# Substitutions in a minibinder against L-rhamnose mutarotase

The binder covers a surface of Streptomyces L-rhamnose mutarotase made of helices and a loop, where a tryptophan and other nonpolar residues lie among charged side chains. A 90-residue minibinder, it faces this surface with three β-strands.

Target sequence: MSSRRTFPATDTDTDTDTAAGTGEGTGRAAAPVRRFGKVIRLRPEHREKYLRLHADVWPAVLATITACGLRNYSIFLQGDLLFSYVEYAGDDYAADMARMAADPVTREWWRLTDPCQQQTEGAVAGEWWTPMREVFHHD

Starting binder: MEKEYEIRLFPNLGKDKNGDLIPKIQLIIREDDDVVYDNMGYLNEDGEVELERKAEIESDDEEKVEELIEEAIERGKEVIKEFIEELKNR

The predicted pose of the binder on its target:
């Protein structure tokens, strides 16, 4: 059974945003935080269950999210669409997502949340949530 | 064909009503690949696992799942006690 998680174990980010550094005699800035915006449908018959689960997310799931370099993680609901925003501030995205996918309690969590969701028409192979193109960002 | 059931038990620290961290145990019952019951438990003053919610069973075989919940509660008591002992040895 394939895992239906927000962040696949393999690095599927194909964005071409490459920061070109210019050395001007100061220390180098830290690597940029990666930002992910995604969308998926919430099945109406599972709305109450989904909201219950996210009102009190299991402590071990939250710990894994943090340990894997994710921060500022929000999920918004409008109509039957869920919109997620999360930032990755770790050093090795593929390794961190593989660590998350191997975590036993996170896998049980996804077994509860995945059936509440339905992929959008724009679904991408290997992605449960549909990635959204970032069209504007300001620090 | 006959469905397969599994009890999964995960101890961790969680917050009580006052926001203080206490040992808790996540109780999960799977029916094949589906989670059909989930609840959180803690040790009460009698040393028994007390469940935090009146959770629904999402299975056509509720009697079987009820049996597994009782087994999970009894096994969960030992799991959470072992977790507490591990915390003391840190």
């Amino acid at each position: 059974m394939s895992s239906r998680r927000t962040f696949p174990a393999t690095d599927t980010d194909t964005d071409t945003d490459t920061a070109a550094g210019t050395g001007e005699g100061t220390g180098r800035a830290a690597a940029p935080v990666r930002r992910f915006g995604k969308v998926i449908r919430l099945r109406p018959e599972h709305r109450e269950k989904y909201l219950r689960l996210h009102a009190d997310v299991w402590p071990a799931v939250l710990a894994t999210i943090t340990a894997c370099g994710l921060r500022n993680y929000s999920i918004f609901l409008q109509g039957d669409l869920l919109f997620s925003y999360v930032e990755y501030a770790g050093d090795d995205y593929a390794a961190d997502m593989a660590r998350m996918a191997a975590d036993p309690v996170t896998r049980e969590w996804w077994r509860l949340t995945d059936p509440c969701q339905q992929q959008t028409e724009g679904a991408v192979a290997g992605e449960w949530w549909t990635p959204m193109r970032e069209v504007f960002h300001h620090d | 064909m006959e469905k397969e059931y599994e009890i999964r038990l995960f101890p961790n620290l969680g917050k009580d009503k006052n926001g203080d961290l206490i040992p808790k145990i996540q109780l999960i019952i799977r029916e094949d690949d589906d989670v059909v019951y989930d609840n959180m438990g803690y040790l009460n003053e009698d040393g028994e696992v007390e469940l935090e919610r009146k959770a629904e069973i999402e299975s056509d075989d509720e009697e079987k799942v009820e049996e597994l919940i009782e087994e999970a509660i009894e096994r969960g008591k030992e799991v959470i006690k072992e977790f507490i002992e591990e915390l003391k040895n840190r």

All structures and binding effects here are computed, and none has been tested experimentally. Each mutant is built on and compared with the baseline, the best design so far.

## Asp38→Gln

Binder Asp38, on strand 3, forms a salt bridge with target Arg52 and touches Trp58 and Leu112. Does glutamine raise, lower or preserve binding?

Result: It raises predicted binding greatly and enters the baseline. The binder shifts, and Gln38 hydrogen-bonds to the side chain and backbone of target Asp56 while still touching Trp58. A neutral amide probably suits this acidic loop because it can donate hydrogen bonds.

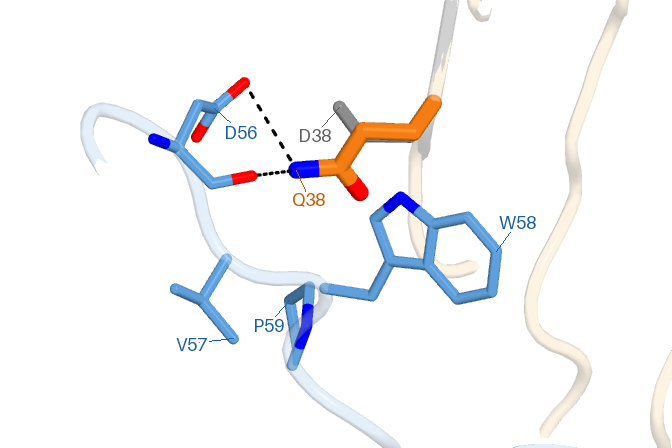
Asp38→Gln, with the old binder laid onto the new pose: old side chain gray, new orange, and target Asp56, Val57, Trp58 and Pro59 blue. Dashes in these pictures mark polar contacts in a single prediction; the text counts only contacts that most of the models share.

## Arg8→Lys + Phe10→Leu + Val35→Leu + Gln38→His

On strand 1, Arg8 pairs with target Glu108, and Phe10 rests on target Pro104, Val105 and Glu108. On strand 3, Val35 grazes target Trp58 and Leu112, and Gln38 bonds to target Asp56. Does replacing all four leave affinity intact?

Result: No, predicted affinity drops sharply. No reliable binding arrangement emerges, and no single substitution can be blamed.

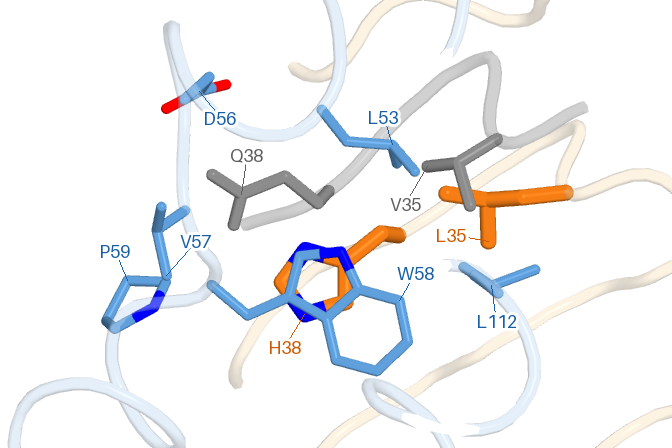
Gln38→His and Val35→Leu near target Asp56, Trp58 and Leu112.

## Ile28→Leu

Binder Ile28, on strand 2, lies against target Trp58. Would choosing leucine hurt binding?

Result: No, it is predicted to help, and the baseline takes it. Leu28 reaches target Glu108 as well as Trp58, although binder Gln26 loses contact with that tryptophan and Gln38 loses its backbone bond. The different branching may fit better in this setting.

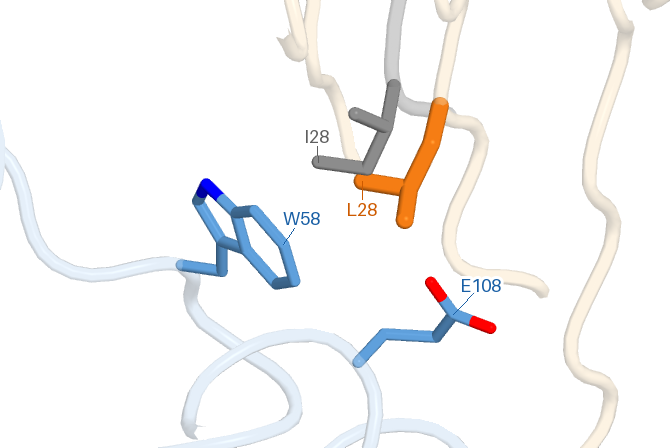
Ile28→Leu with target Trp58 and Glu108.

## Arg30→Lys

Binder Arg30, on strand 2, sits near the like charge of target Arg111. Does lysine compromise recognition?

Result: Yes, predicted recognition is severely compromised, with no dependable placement of the binder. Both residues are positive, and the contacts do not explain the difference.

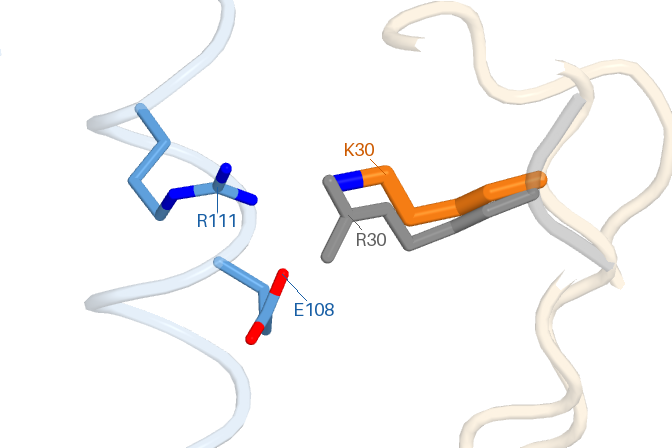
Arg30→Lys laid onto the earlier pose, with target Glu108 and Arg111.

## Phe10→Tyr

Binder Phe10 covers target Pro104, Val105 and Glu108. Does adding tyrosine's hydroxyl hurt or help?

Result: It hurts modelled binding. Tyr10 keeps those contacts and even hydrogen-bonds to target Glu108. Stripping water from the hydroxyl may cost more than the bond repays.

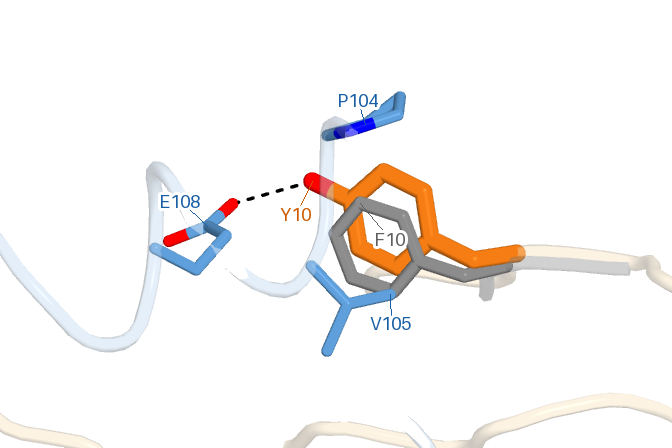
Phe10→Tyr with target Pro104, Val105 and Glu108.

## Arg30→Tyr

Binder Arg30 still sits beside target Arg111. Does tyrosine raise, lower or preserve binding?

Result: It raises predicted binding greatly and is carried forward. Tyr30 hydrogen-bonds to target Glu108 and leans on Leu112. It probably relieves charge repulsion while supplying a ring for the leucine and a hydroxyl for the glutamate.

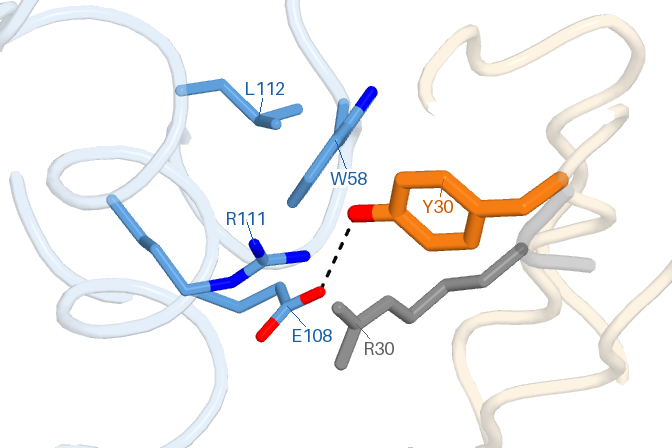
Arg30→Tyr with target Trp58, Glu108, Arg111 and Leu112.

## Arg8→Lys

Binder Arg8 lies along target Glu108, forming a salt bridge close to Arg111. Does lysine leave affinity intact?

Result: Yes, predicted affinity is about the same. Lys8 makes the same contacts, suggesting that either long, positive side chain serves. The baseline keeps arginine.

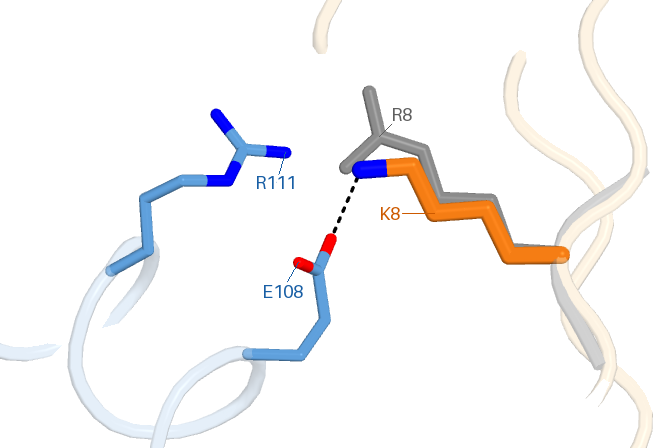
Arg8→Lys with target Glu108 and Arg111.

## Tyr30→Thr

Binder Tyr30 spans target Glu108 and Leu112. Before choosing threonine, would you expect binding to suffer?

Result: Yes, modelled binding suffers badly. Thr30 makes no lasting contact, and the binder shifts. Threonine also has a hydroxyl, but is probably too short to reach either partner.

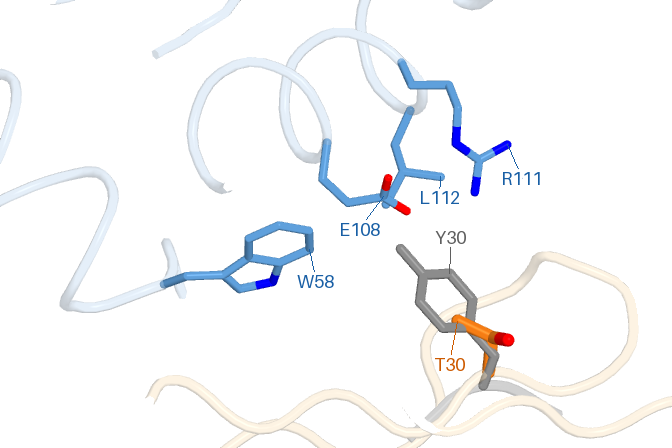
Tyr30→Thr with target Trp58, Glu108, Arg111 and Leu112.

## Leu9→Ile + Leu13→Ile + Leu21→Pro + Pro23→Ala

These binder residues, on strands 1 and 2, have no consistent contact with the target. Does replacing them compromise recognition?

Result: No, predicted recognition is essentially unaffected, and the baseline stays. Ile13 brushes target Ala63, and binder Asn12 gains contact with target Ala60. The substituted positions seem too peripheral to matter much.

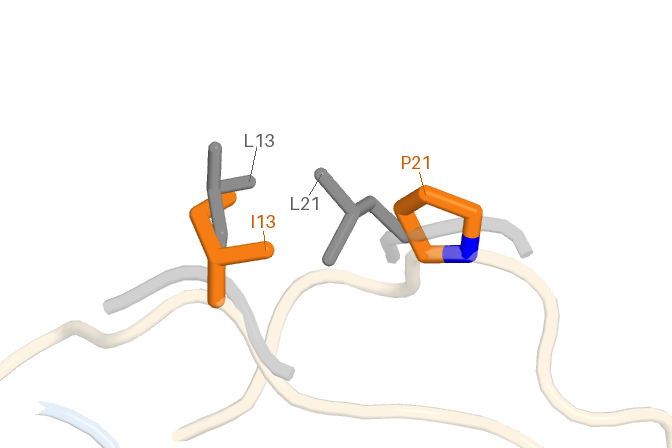
Leu13→Ile and Leu21→Pro, with no target residue close enough to draw.

## Glu58→Asp

Glu58, in a binder loop, forms a salt bridge with target Arg52. Does the shorter aspartate hurt or help?

Result: Neither, as computed binding barely changes, and glutamate stays. The bridge is lost, so it probably contributes little, as is common for charge pairs exposed to water.

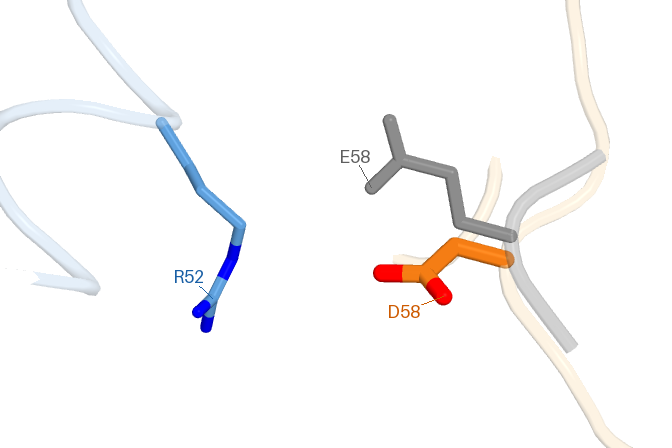
Binder Glu58→Asp with target Arg52.

## Leu28→Ile

Binder Leu28 now touches only target Trp58. Does returning to isoleucine raise, lower or preserve binding?

Result: It roughly preserves predicted binding, and leucine stays. Ile28 meets the same tryptophan. Leucine's earlier advantage may have depended on its contact with target Glu108, which is absent from this baseline.

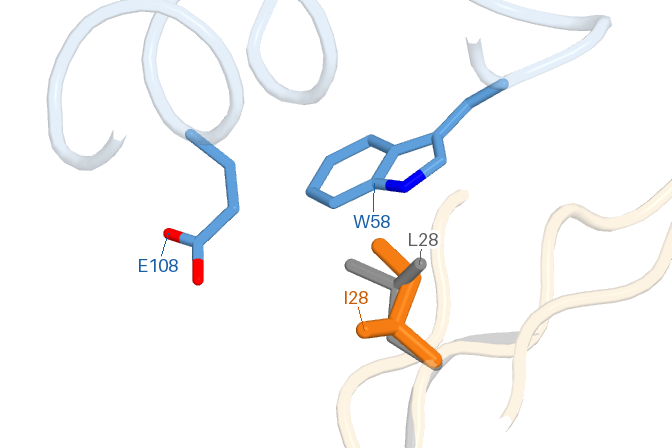
Leu28→Ile with target Trp58 and Glu108.

## Arg8→Val

Binder Arg8 holds a salt bridge with target Glu108. Does valine leave affinity intact?

Result: No, predicted affinity falls steeply. Val8 has no stable contact with the target. Since lysine is tolerated, the likely requirement is reach combined with positive charge.

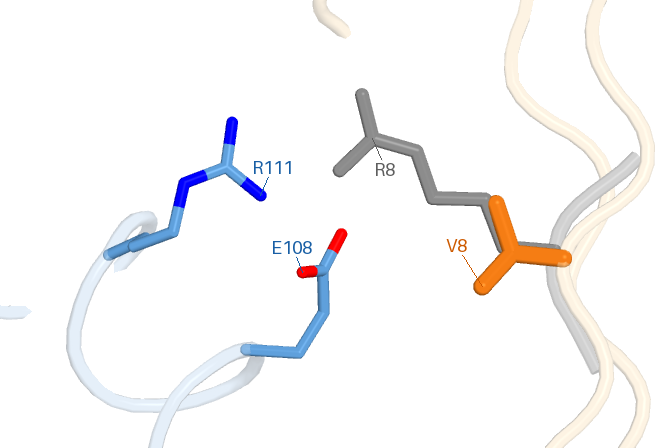
Arg8→Val with target Glu108 and Arg111.

## Phe10→Pro

Binder Phe10 sits on target Pro104, Val105 and Glu108. Would putting proline here hurt binding?

Result: Yes, predicted binding suffers greatly, and no convincing complex forms. Proline removes the aromatic ring and, lacking a backbone NH, may also disrupt the strand.

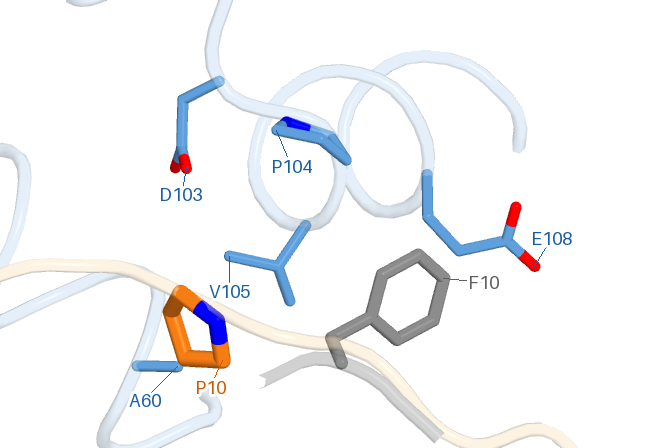
Phe10→Pro laid onto the earlier pose, near target Pro104, Val105 and Glu108.

## Gln26→Tyr + Leu28→Met + Tyr30→Gln + Arg53→Asn

Gln26, on strand 2, touches target Trp58, Ala60 and Val105 and bonds to the Ala60 backbone. Leu28 meets target Trp58, Tyr30 engages target Glu108 and Leu112, and loop residue Arg53 pairs with target Asp56. Does replacing these four compromise recognition?

Result: Yes, predicted recognition is heavily compromised, leaving the binder's position uncertain. Several interactions are at stake together, so their contributions cannot be separated.

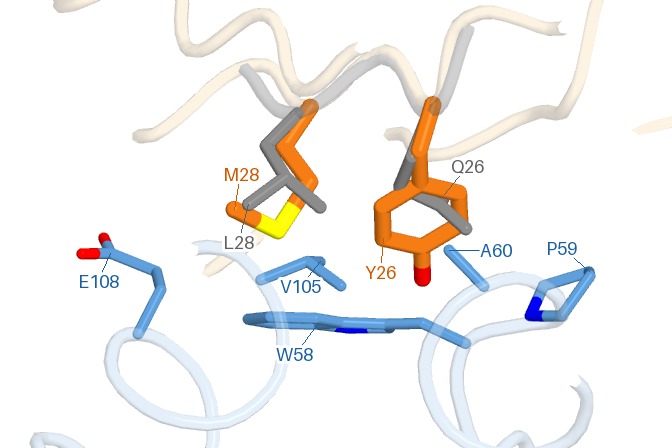
Gln26→Tyr and Leu28→Met laid onto the earlier pose, near target Trp58, Ala60 and Val105.

## Arg8→Lys + Asn12→Phe + Leu28→Ile + Met40→Ala

Arg8 pairs with target Glu108, and Leu28 touches target Trp58. Asn12, on strand 1, skims target Ala60 and Ala63, while Met40, on strand 3, rests on target Pro59 and Ala60. Does this combination hurt or help?

Result: It helps predicted binding, and all four enter the baseline. Phe12 covers target Pro59, Ala60 and Ala63, while Ala40 retains only the Pro59 contact. Lys8 and Ile28 keep their predecessors' contacts and are each neutral alone. The gain may therefore come from the new ring, the smaller residue at 40, or both, but no mutant isolates either.

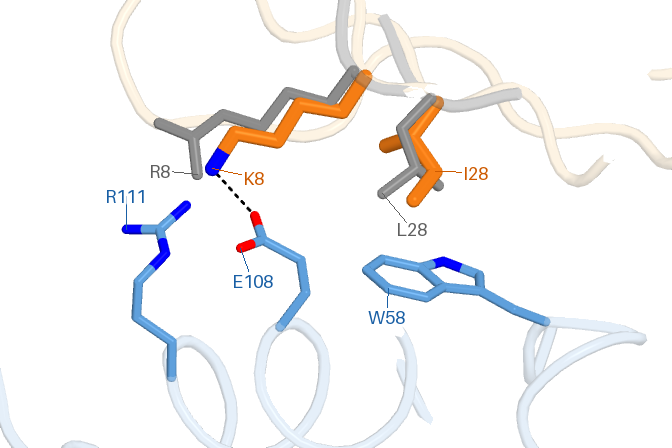
Arg8→Lys and Leu28→Ile with target Trp58, Glu108 and Arg111.

## Phe10→Asp

Binder Phe10 still contacts target Pro104, Val105 and Glu108. Does aspartate raise, lower or preserve binding?

Result: It lowers predicted binding drastically, with no trustworthy bound arrangement. Aspartate probably sacrifices nonpolar packing while bringing a negative charge near target Glu108.

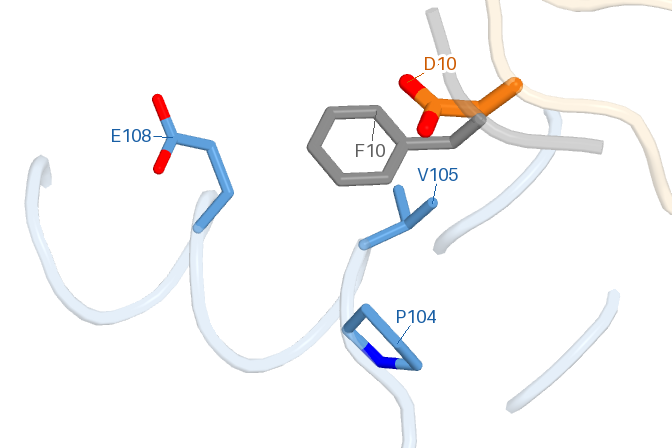
Phe10→Asp with target Pro104, Val105 and Glu108.

## Phe10→Arg

The patch beneath binder Phe10 includes the acidic target Glu108. Does a positive arginine leave affinity intact?

Result: No, predicted affinity drops. Arg10 touches target Pro104 and Val105 but loses Glu108 and forms no salt bridge. Its long side chain seems to replace only part of the ring's packing.

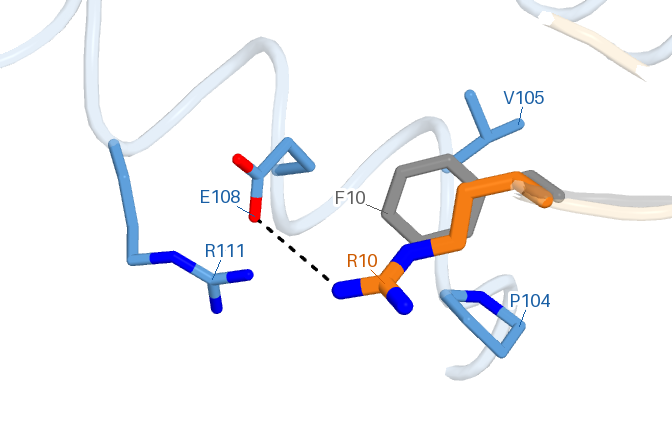
Phe10→Arg with target Pro104, Val105, Glu108 and Arg111.

## The final design and what the target wants

The best design carries Arg8→Lys + Asn12→Phe + Arg30→Tyr + Asp38→Gln + Met40→Ala, with position 28 back at isoleucine. It is predicted to bind far better than the start, and its interface is modelled with confidence.

Final binder: MEKEYEIKLFPFLGKDKNGDLIPKIQLIIYEDDDVVYQNAGYLNEDGEVELERKAEIESDDEEKVEELIEEAIERGKEVIKEFIEELKNR

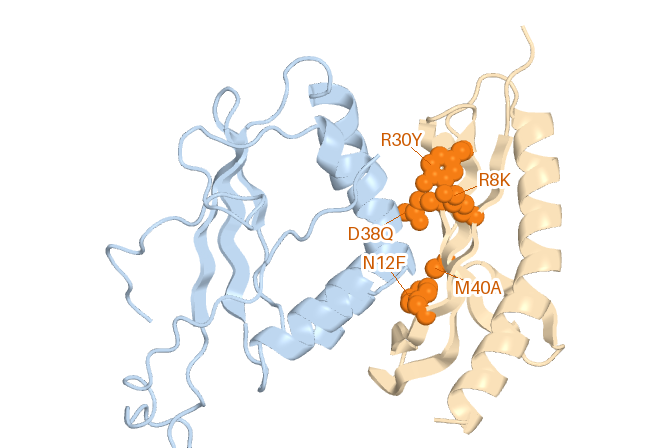
The final complex, with the target pale blue, the binder pale orange and side chains that differ from the start as orange spheres.

Around target Glu108, the predictions favor lysine or arginine at binder position 8, phenylalanine at 10 to cover target Pro104 and Val105, and tyrosine at 30 to add a hydrogen bond and reach target Leu112. At the target's loop, they favor glutamine at 38 for Asp56 and isoleucine or leucine at 28 for Trp58. Binder Phe12 and Ala40, supported only in combination, cover the stretch from target Pro59 to Ala63, where binder Gln26 also bonds to the backbone.

The predictions argue against a short nonpolar residue at binder position 8, polar groups or proline at 10, and positive or short side chains at 30. An added hydrogen bond is no guarantee of improvement: tyrosine bonds to target Glu108 from both 10 and 30, yet is favored only at 30.